Mutating a minibinder against a CSD domain-containing protein

Target, a eukaryotic CSD domain-containing protein: MPDTGTVKWFNSQKGFGFITPDSGGEDLFVHQSAIHAEGFRSLGEGEKIEYVPVEEDGKMKATNVTGPHGNYVKGDNGGGGGGGRGGQAKPRAWPEGVEPSDGKQIGKVKWFNSEKGFGFIAPRSGEDDLFVHQSAISAPGFRSLMEEEEVEFKVIEERGKKKAIDVCGPHGEHVQGAPRNGGRHSGGY

Starting binder: PSPRETRMEASYILTELRRMLRNGESDRYARMLSGYATRAHNEGRALLFAILLDEIGRYYLFPQ

Structure prediction before any mutation:
């Protein structure tokens, strides 16, 4: 019977992380190669998993990592916006054939600093980057953007300074936004 | 680079940028500021990026 545990954190770019066994004891190393996933091998912070502990080279690690009942794991994208944190979700690309809302253009987020509440969007047109403040973002809660996420927006000039406003996802929907990092995961899941 | 070297680099960058702004080249200033900050972000230059974030905030979030 497999052991059960919860993902402590997982870094999708580095391809490894740690899980917390339900039985207690020390956290176990997990490498992406051990993950049973439908697609890209990753784990979401706080995700419930099953695994087989093995000892290799004097170190304990998790193998045959699955979701409950042997199912595919959810991964850091699989939670549909409510999953765990441990790595970056895949930034949402603008869907083919979808036109932006009237008066808006498409662009890609270069970066967004959630602590300062601002960042820059690169217009698809190739024009200069545009400053974006969190107050201009259409989100269901905390206003942020994920790096490389594609969005639609209007350009305004305020006090001689060009900015992006009315920043939305496809079809005028909320942006994807960045997952919350840092101090939240120690208490969150 | 050391923190001292990074602050010296930042001082040079900010002097150049602020000269552009003083000369009425605000579009050039904004473009260059975004470029420097993006490069610092992409290269993991945390101290330099933090200094450039302060400049961005001063320019965009406060009346001039």
């Amino acid at each position: 019977m497999p052991d059960t545990g919860t993902v402590k954190w997982f870094n999708s770019q580095k391809g490894f992380g740690f899980i917390t066994p339900d039985s207690g004891g020390e956290d176990l190393f997990v490498h992406q190669s051990a993950i049973h996933a439908e697609g890209f091998r990753s784990l979401g912070e706080g995700e419930k998993i099953e695994y087989v502990p093995v000892e290799e080279d004097g170190k304990m690690k998790a193998t045959n990592v699955t979701g409950p009942h042997g199912n595919y794991v959810k991964g850091d994208n699989g939670g549909g916006g409510g999953g765990g944190r441990g790595g970056q979700a895949k930034p949402r690309a603008w869907p083919e054939g979808v036109e932006p809302s009237d008066g808006k253009q498409i662009g890609k987020v270069k970066w967004f600093n959630s602590e300062k509440g601002f960042g820059f969007i690169a217009p698809r047109s190739g024009e200069d980057d545009l400053f974006v403040h969190q107050s201009a973002i259409s989100a269901p809660g905390f206003r942020s953007l994920m790096e490389e996420e594609e969005v639609e927006f209007k350009v305004i000039e305020e006090r001689g300074k060009k900015k992006a406003i009315d920043v939305c996802g496809p079809h005028g929907e909320h942006v994807q936004g960045a997952p919350r990092n840092g101090g939240r995961h120690s208490g969150g899941y | 680079p050391s923190p001292r070297e990074t602050r010296m680099e930042a001082s040079y960058i900010l002097t150049e940028l602020r000269r552009m702004l003083r000369n009425g080249e605000s579009d050039r200033y904004a473009r260059m500021l975004s470029g420097y900050a993006t490069r610092a972000h992409n290269e993991g230059r945390a101290l330099l990026f933090a200094i450039l974030l302060d400049e961005i905030g001063r320019y965009y979030l406060f009346p001039q």

All structures and outcomes here are computed predictions, untested by experiment.

Design 1. Problem: Binder Leu53, lying against target Trp111, Asn113, Lys116 and Phe118, goes to Met, and Gln64, grazing target Lys161, to Ile. How does this compare with the start? Solution: Predicted binding is weaker, so the start remains the running best. No reliable pose emerges to explain why.

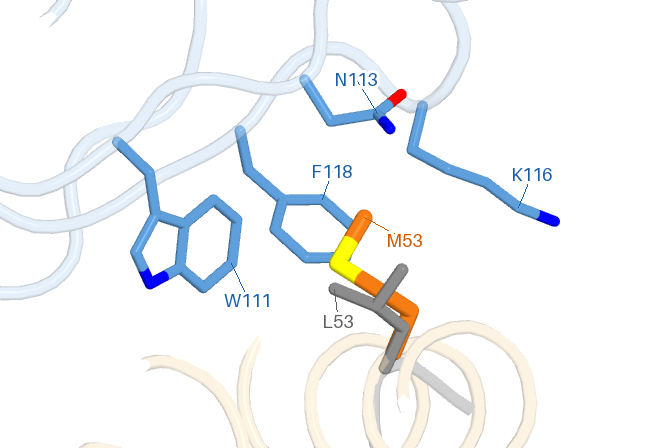
Leu53 to Met near target Trp111 and Phe118, with old side chains gray, new ones orange and target residues blue. These views use one predicted model apiece and draw its polar contacts as dashes; the description keeps to bonds found in a majority of the models.

Design 2. Problem: Binder Ser34 touches target Phe120 and hydrogen-bonds to target Asp129, while Ala46 has no lasting contact. What do Ser34 to Ala and Ala46 to Pro do? Solution: The predicted effect is positive, making this the running best. Ala34 keeps Phe120 and Pro46 gains target Tyr189. Nonpolar packing may outweigh the hydrogen bonds lost to Asp129 and between binder Tyr60 and target Lys163.

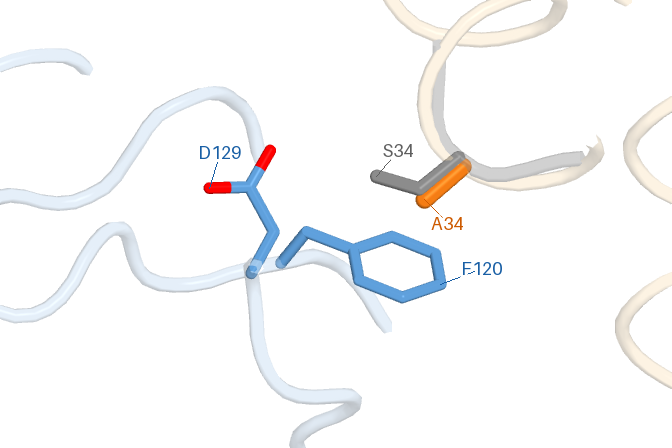
Ser34 to Ala beside target Phe120 and Asp129.

Design 3. Problem: Binder Phe49, against target Trp111 and Tyr189, becomes Met, and Phe62, brushing target Lys161, becomes Glu. What follows? Solution: Predicted binding is stronger, and both mutations are kept. Met49 touches only Trp111, Glu62 makes no stable contact, and binder Ala37 now reaches Trp111. Flexible methionine may let the helices settle around that ring.

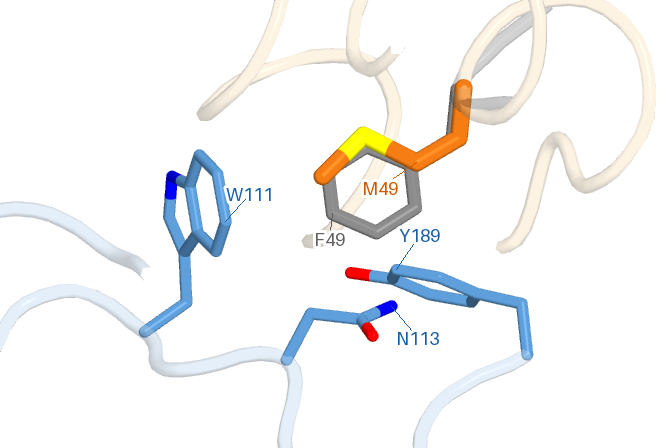
Phe49 to Met near target Trp111 and Tyr189.

Design 4. Problem: Binder Ser26 and Glu43 lack steady contacts, Asn42 grazes target Glu147, and Tyr59 packs and makes a backbone hydrogen bond with target Lys161. What of Ser26 to Leu, Asn42 to His, Glu43 to Tyr and Tyr59 to Trp? Solution: The set is predicted to be helpful and becomes the running best. In a shifted pose, His42 and Tyr43 meet target Phe40, and Tyr43 also target Ser12. Leu26 skims target Gly160, while Trp59 preserves both Lys161 interactions. The new aromatic patch plausibly contributes.

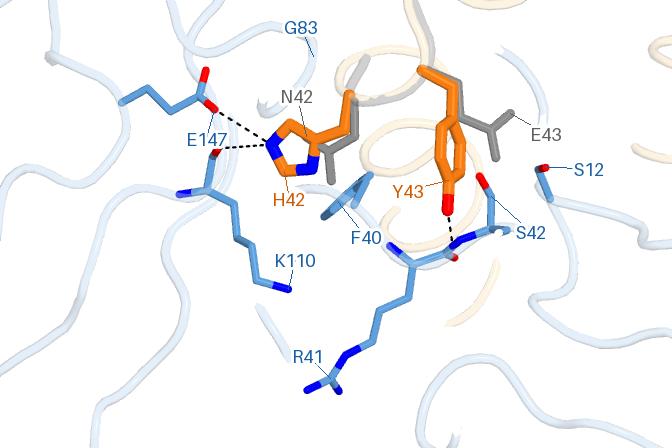
Glu43 to Tyr and Asn42 to His near target Ser12 and Phe40.

Design 5. Problem: Binder Leu53 sits by target Trp111 and Phe118, Trp59 holds target Lys161, Tyr60 touches target Phe131, Lys161 and Lys163, and Glu16 is free. How do Glu16 to Asp, Leu53 to Phe, Trp59 to Met and Tyr60 to Phe fare? Solution: Predicted binding is much weaker, and design 4 stands. With three contact residues changed and no dependable pose, the cause stays unclear.

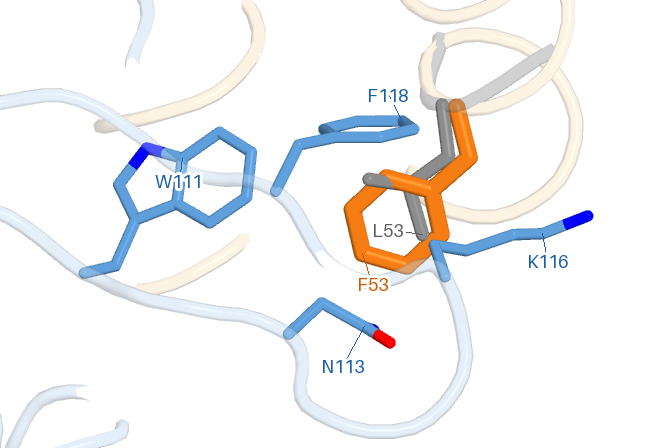
Leu53 to Phe near target Trp111 and Phe118.

Design 6. Problem: Binder Thr38 hydrogen-bonds to target Trp111, His41 to target Glu147, Arg39 touches target Gln13, and Leu53 adjoins Trp111. What do Thr38 to Phe, Arg39 to His, His41 to Leu and Leu53 to Tyr do? Solution: They are predicted to be very harmful and are dropped. The pose moves, and both hydrogen bonds, the Gln13 contact and binder Asp54's salt bridge to target Lys116 vanish. New bonds from Tyr53 to target Asn113 and binder Asp27 to target Lys162 apparently cannot compensate.

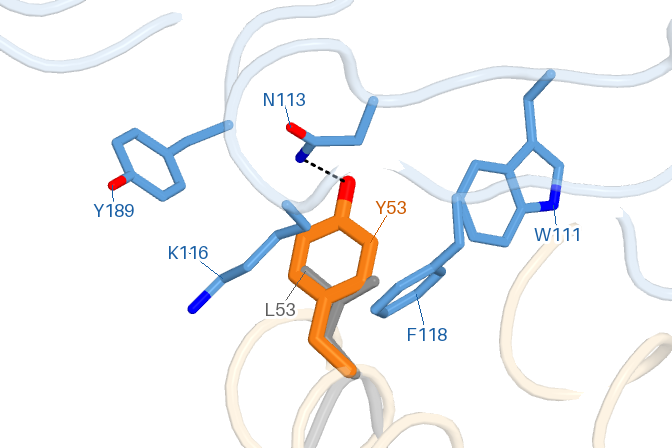
Leu53 to Tyr among target Trp111, Asn113 and Phe118.

Design 7. Problem: Binder Leu26, skimming target Gly160, returns to Ser, and Tyr43, on target Ser12 and Phe40, becomes Gln. What is the effect? Solution: The predicted effect is negative, so neither is kept. The binder shifts, Ser26 loses contact, and Gln43 hydrogen-bonds to the backbone of target Gln13, perhaps a poor trade for a ring against Phe40.

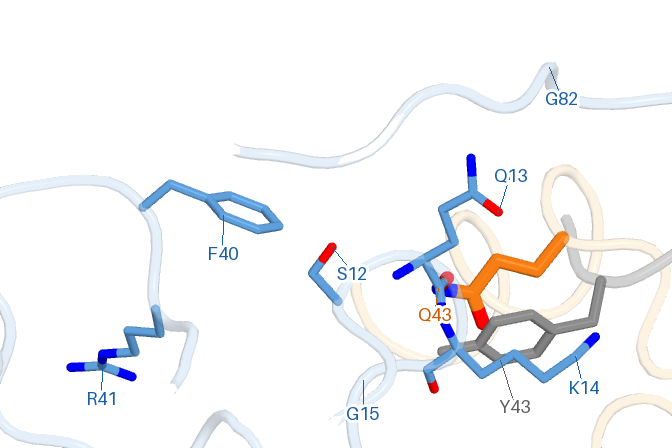
Tyr43 to Gln near target Gln13 and Phe40.

Design 8. Problem: Binder Ala37 rests on target Trp111, and Tyr60 on target Phe131, Lys161 and Lys163. What about Ala37 to Glu with Tyr60 to Phe? Solution: Predicted binding is far weaker, and both are discarded. No trustworthy pose results. Crowding a charge against Trp111 or removing the tyrosine hydroxyl could be responsible.

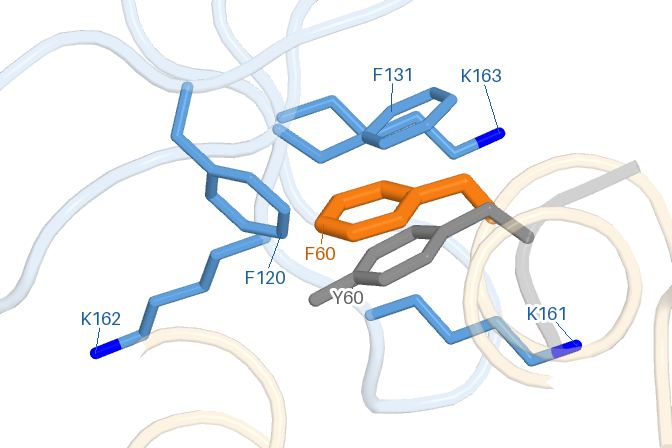
Tyr60 to Phe near target Phe131, Lys161 and Lys163.

Design 9. Problem: Binder Tyr43 lies on target Ser12 and Phe40, and Arg45 brushes target Gln13. How do Tyr43 to Arg and Arg45 to Lys compare? Solution: The predicted effect is strongly negative, leaving design 4 ahead. Neither new residue holds a contact in the altered pose, again suggesting that the ring matters.

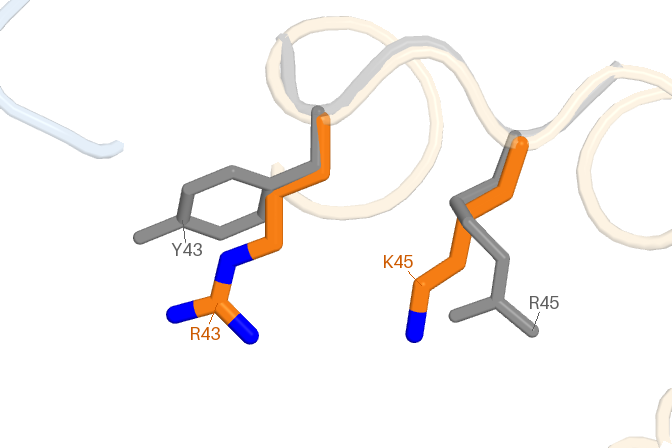
Tyr43 to Arg and Arg45 to Lys, with no target residue drawn.

Design 10. Problem: Binder His42 and Tyr43 touch target Phe40, Met49 touches target Trp111, and Met8 is free. What happens with Met8 to Arg, His42 to Asn, Tyr43 to Glu and Met49 to Phe? Solution: This set is predicted to be harmful and is rejected. Phe49 adds target Tyr189, but the pose changes, positions 42 and 43 release Phe40, and binder Ala37 leaves Trp111. Undoing earlier packing probably explains it.

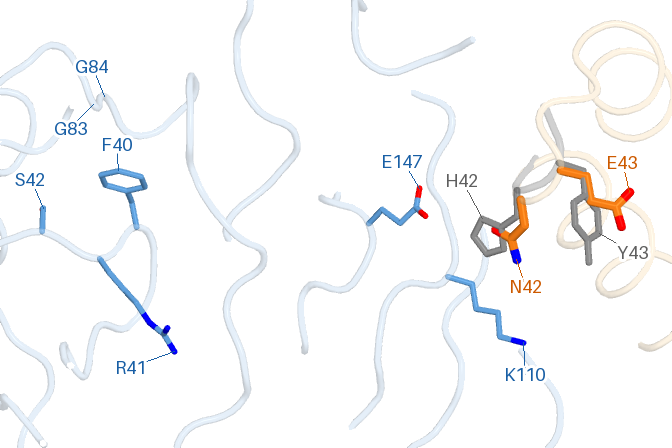
Tyr43 to Glu and His42 to Asn near target Phe40 and Glu147.

Design 11. Problem: Binder Asp54 pairs with target Lys116, Ile56 nestles among target Trp111, Phe118, Phe120 and Phe131, Glu62 grazes target Lys161, and Tyr36 is free. What of Tyr36 to Trp, Asp54 to Lys, Ile56 to Leu and Glu62 to Val? Solution: Predicted binding is much weaker, so none is retained. The binder moves, the salt bridge disappears and Leu56 misses Phe131. Charge repulsion and a poorer fit may both contribute.

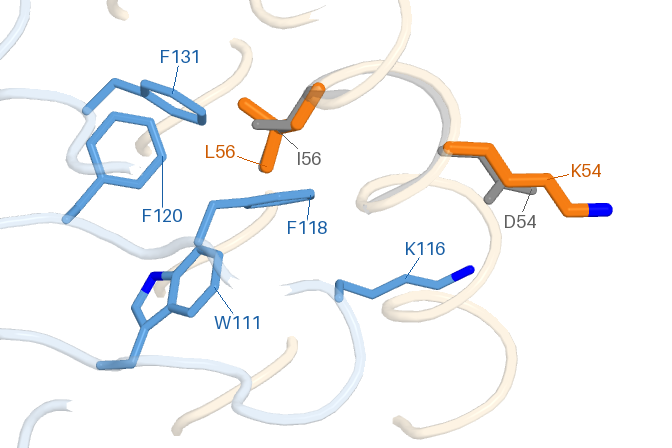
Ile56 to Leu and Asp54 to Lys near target Lys116 and Phe131.

Design 12. Problem: Binder Met32, without a steady partner, becomes Phe, and Leu53, against target Trp111, Asn113, Lys116 and Phe118, becomes Ile. What results? Solution: Predicted binding is stronger, giving a new running best. Ile53 keeps the same neighbors, Phe32 meets target His31, and binder Arg39 gains a hydrogen bond to the backbone of target Arg41. The added ring may help seat the second helix.

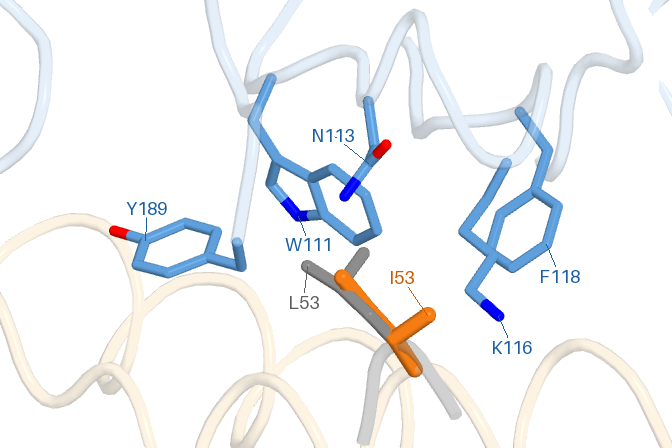
Leu53 to Ile among target Trp111, Asn113, Lys116 and Phe118.

Design 13. Problem: Binder Arg28 is near the like-charged target Lys61, and Gly35 just reaches target Gln32. What do Arg28 to Ala and Gly35 to Ile do? Solution: The predicted effect is negative, and design 12 stays. Neither new residue makes lasting contact, and binder Phe32, Arg39 and His42 lose target His31, Gly15 and Phe40, respectively. Isoleucine's bulk may displace the helix, outweighing any relief from repulsion.

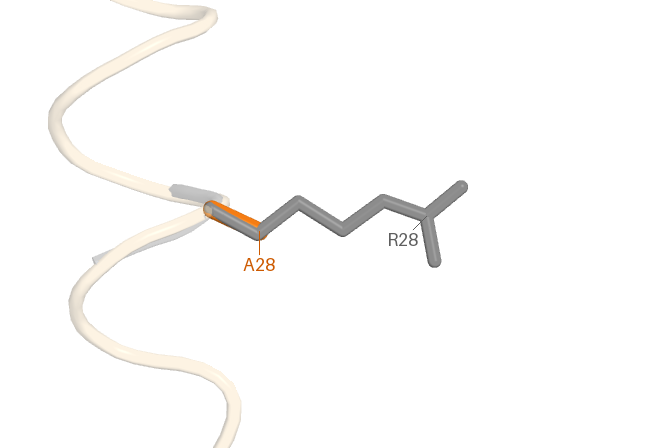
Arg28 to Ala, with no target residue drawn.

Design 14. Problem: Binder Arg39 hydrogen-bonds to the backbones of target Ser12 and Arg41, His41 to target Glu147 and Tyr189, and His42 and Tyr43 touch target Phe40. How do Arg39 to Gln, His41 to Arg, His42 to Asn and Tyr43 to Glu fare? Solution: They are predicted to be highly harmful and are abandoned. In a different pose, binder Arg41 forms a salt bridge with Glu147 but nears the positive target Arg85. New contacts elsewhere seemingly cannot replace the backbone bonds and Phe40 packing.

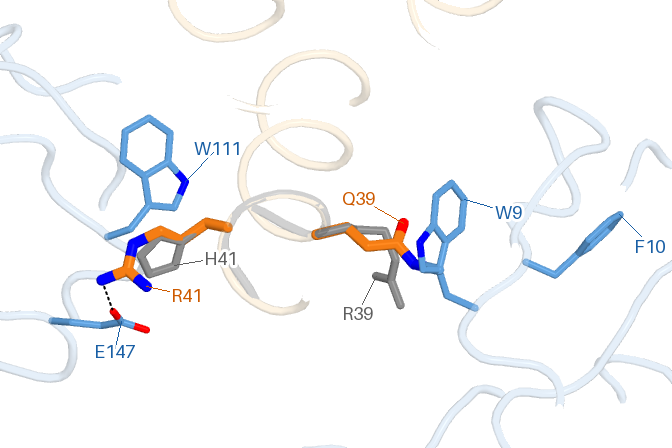
Arg39 to Gln and His41 to Arg near target Trp9, Trp111 and Glu147.

Design 15. Problem: Binder Glu25 has no regular partner, and Phe32 leans on target His31. What follows Glu25 to Ala and Phe32 to Leu? Solution: Predicted binding is far weaker, so design 12 holds. Leu32 misses His31, the pose shifts, and binder Arg39 loses both backbone bonds. The ring may steady this whole patch, though Glu25 could also matter.

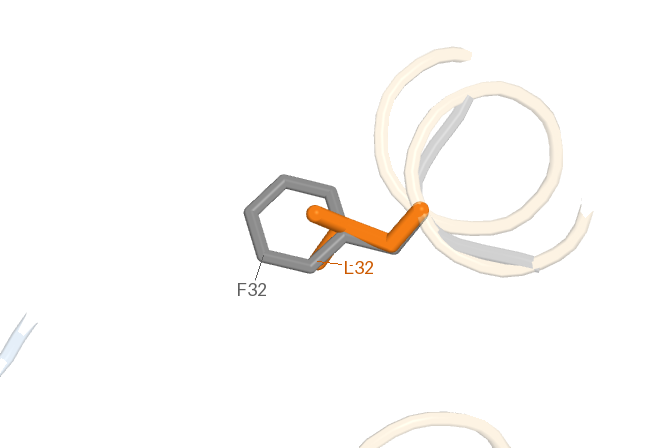
Phe32 to Leu, with no target residue drawn.

Design 16. Problem: Binder Arg39 grips the target backbone, Asp54 grazes target Lys116, Tyr60 touches target Phe131, Lys161 and Lys163, and Glu9 is free. What about Glu9 to His, Arg39 to Glu, Asp54 to Glu and Tyr60 to Trp? Solution: The predicted effect is strongly negative, and all are dropped. Glu54 pairs with Lys116 and Trp60 bonds to the backbone of target Lys162, but Glu39 detaches, and binder Phe32 and His42 lose their contacts. Glutamate cannot donate arginine's hydrogen bonds, a likely cost.

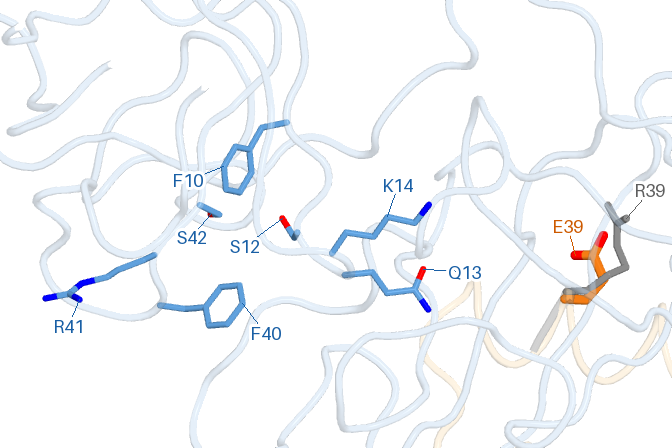
Arg39 to Glu near target Ser12, Phe40 and Arg41.

Design 17. Problem: Binder Phe32 touches target His31, Tyr43 target Phe40, Asp54 (lightly) target Lys116, and Ile56 the aromatic cluster around target Phe118. What do Phe32 to Leu, Tyr43 to Thr, Asp54 to Glu and Ile56 to Met do? Solution: Design 12 stays ahead, as predicted binding is much weaker. No pose is credible, so disruption of several packing sites is only a guess.

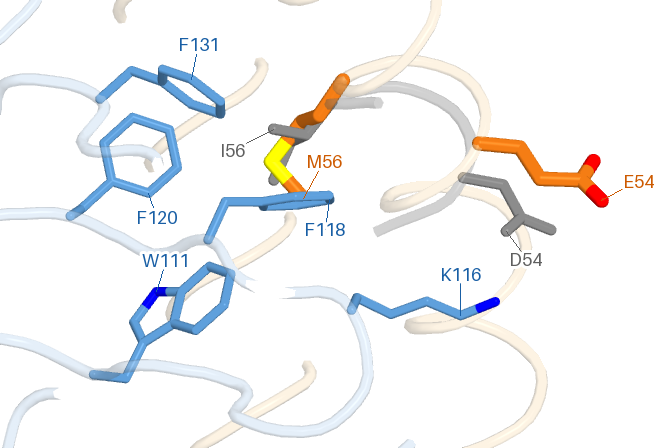
Ile56 to Met and Asp54 to Glu near target Lys116 and Phe118.

Design 18. Problem: Binder Tyr43 covers target Ser12, Gln13 and Phe40, and Met49 meets target Trp111 and Tyr189. How do Tyr43 to Gln and Met49 to Phe compare? Solution: The pair is predicted to be very harmful and is discarded. As the pose moves, Gln43 detaches and Phe49 keeps only Trp111. Binder His42 bonds to target Glu147, but binder Phe32, Ala37 and Arg39 lose contacts, suggesting that these patches are interdependent.

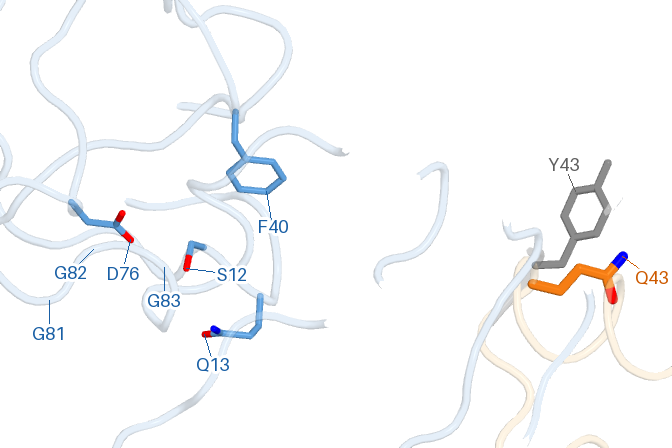
Tyr43 to Gln near target Ser12, Gln13 and Phe40.

Design 12 is best overall, with a confidently modelled interface and far stronger predicted binding than the start.

Final binder: PSPRETRMEASYILTELRRMLRNGELDRYARFLAGYATRAHHYGRPLLMAILIDEIGRWYLEPQ

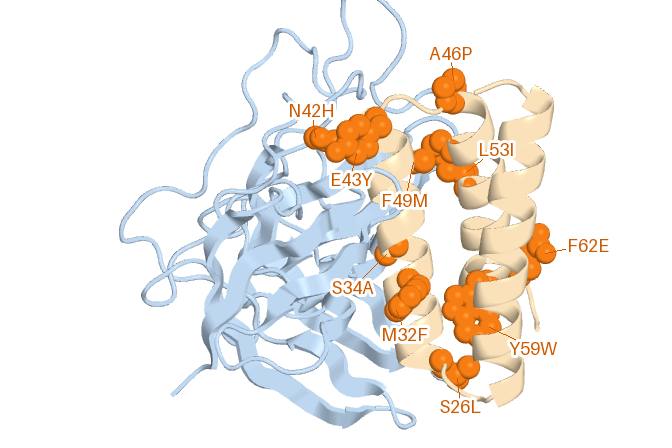
The final complex, with the target pale blue, the binder pale orange and mutated side chains as orange spheres.

The predictions favor covering target Trp111, Phe118, Phe120 and Phe131 with nonpolar binder residues: small Ala34 and Ala37, flexible Met49, and branched Ile53, Ile56 and Leu61. Binder Pro46 meets target Tyr189, while Trp59 and Tyr60 lie along target Lys161. Polar anchors come from binder Arg31 to target Asp128, Thr38 to Trp111, and His41 to target Glu147 and Tyr189.

On a second patch, they favor rings at binder 32, against target His31, and at 42 and 43, against target Phe40, with binder Arg39 bonding to the target backbone.

They disfavor losing those rings or Arg39, aromatics at binder 53, bulk at 35, acid at 37, positive charge at 54, and replacing Ile56 or Tyr60. Every design combined mutations, so each single-position preference is an inference.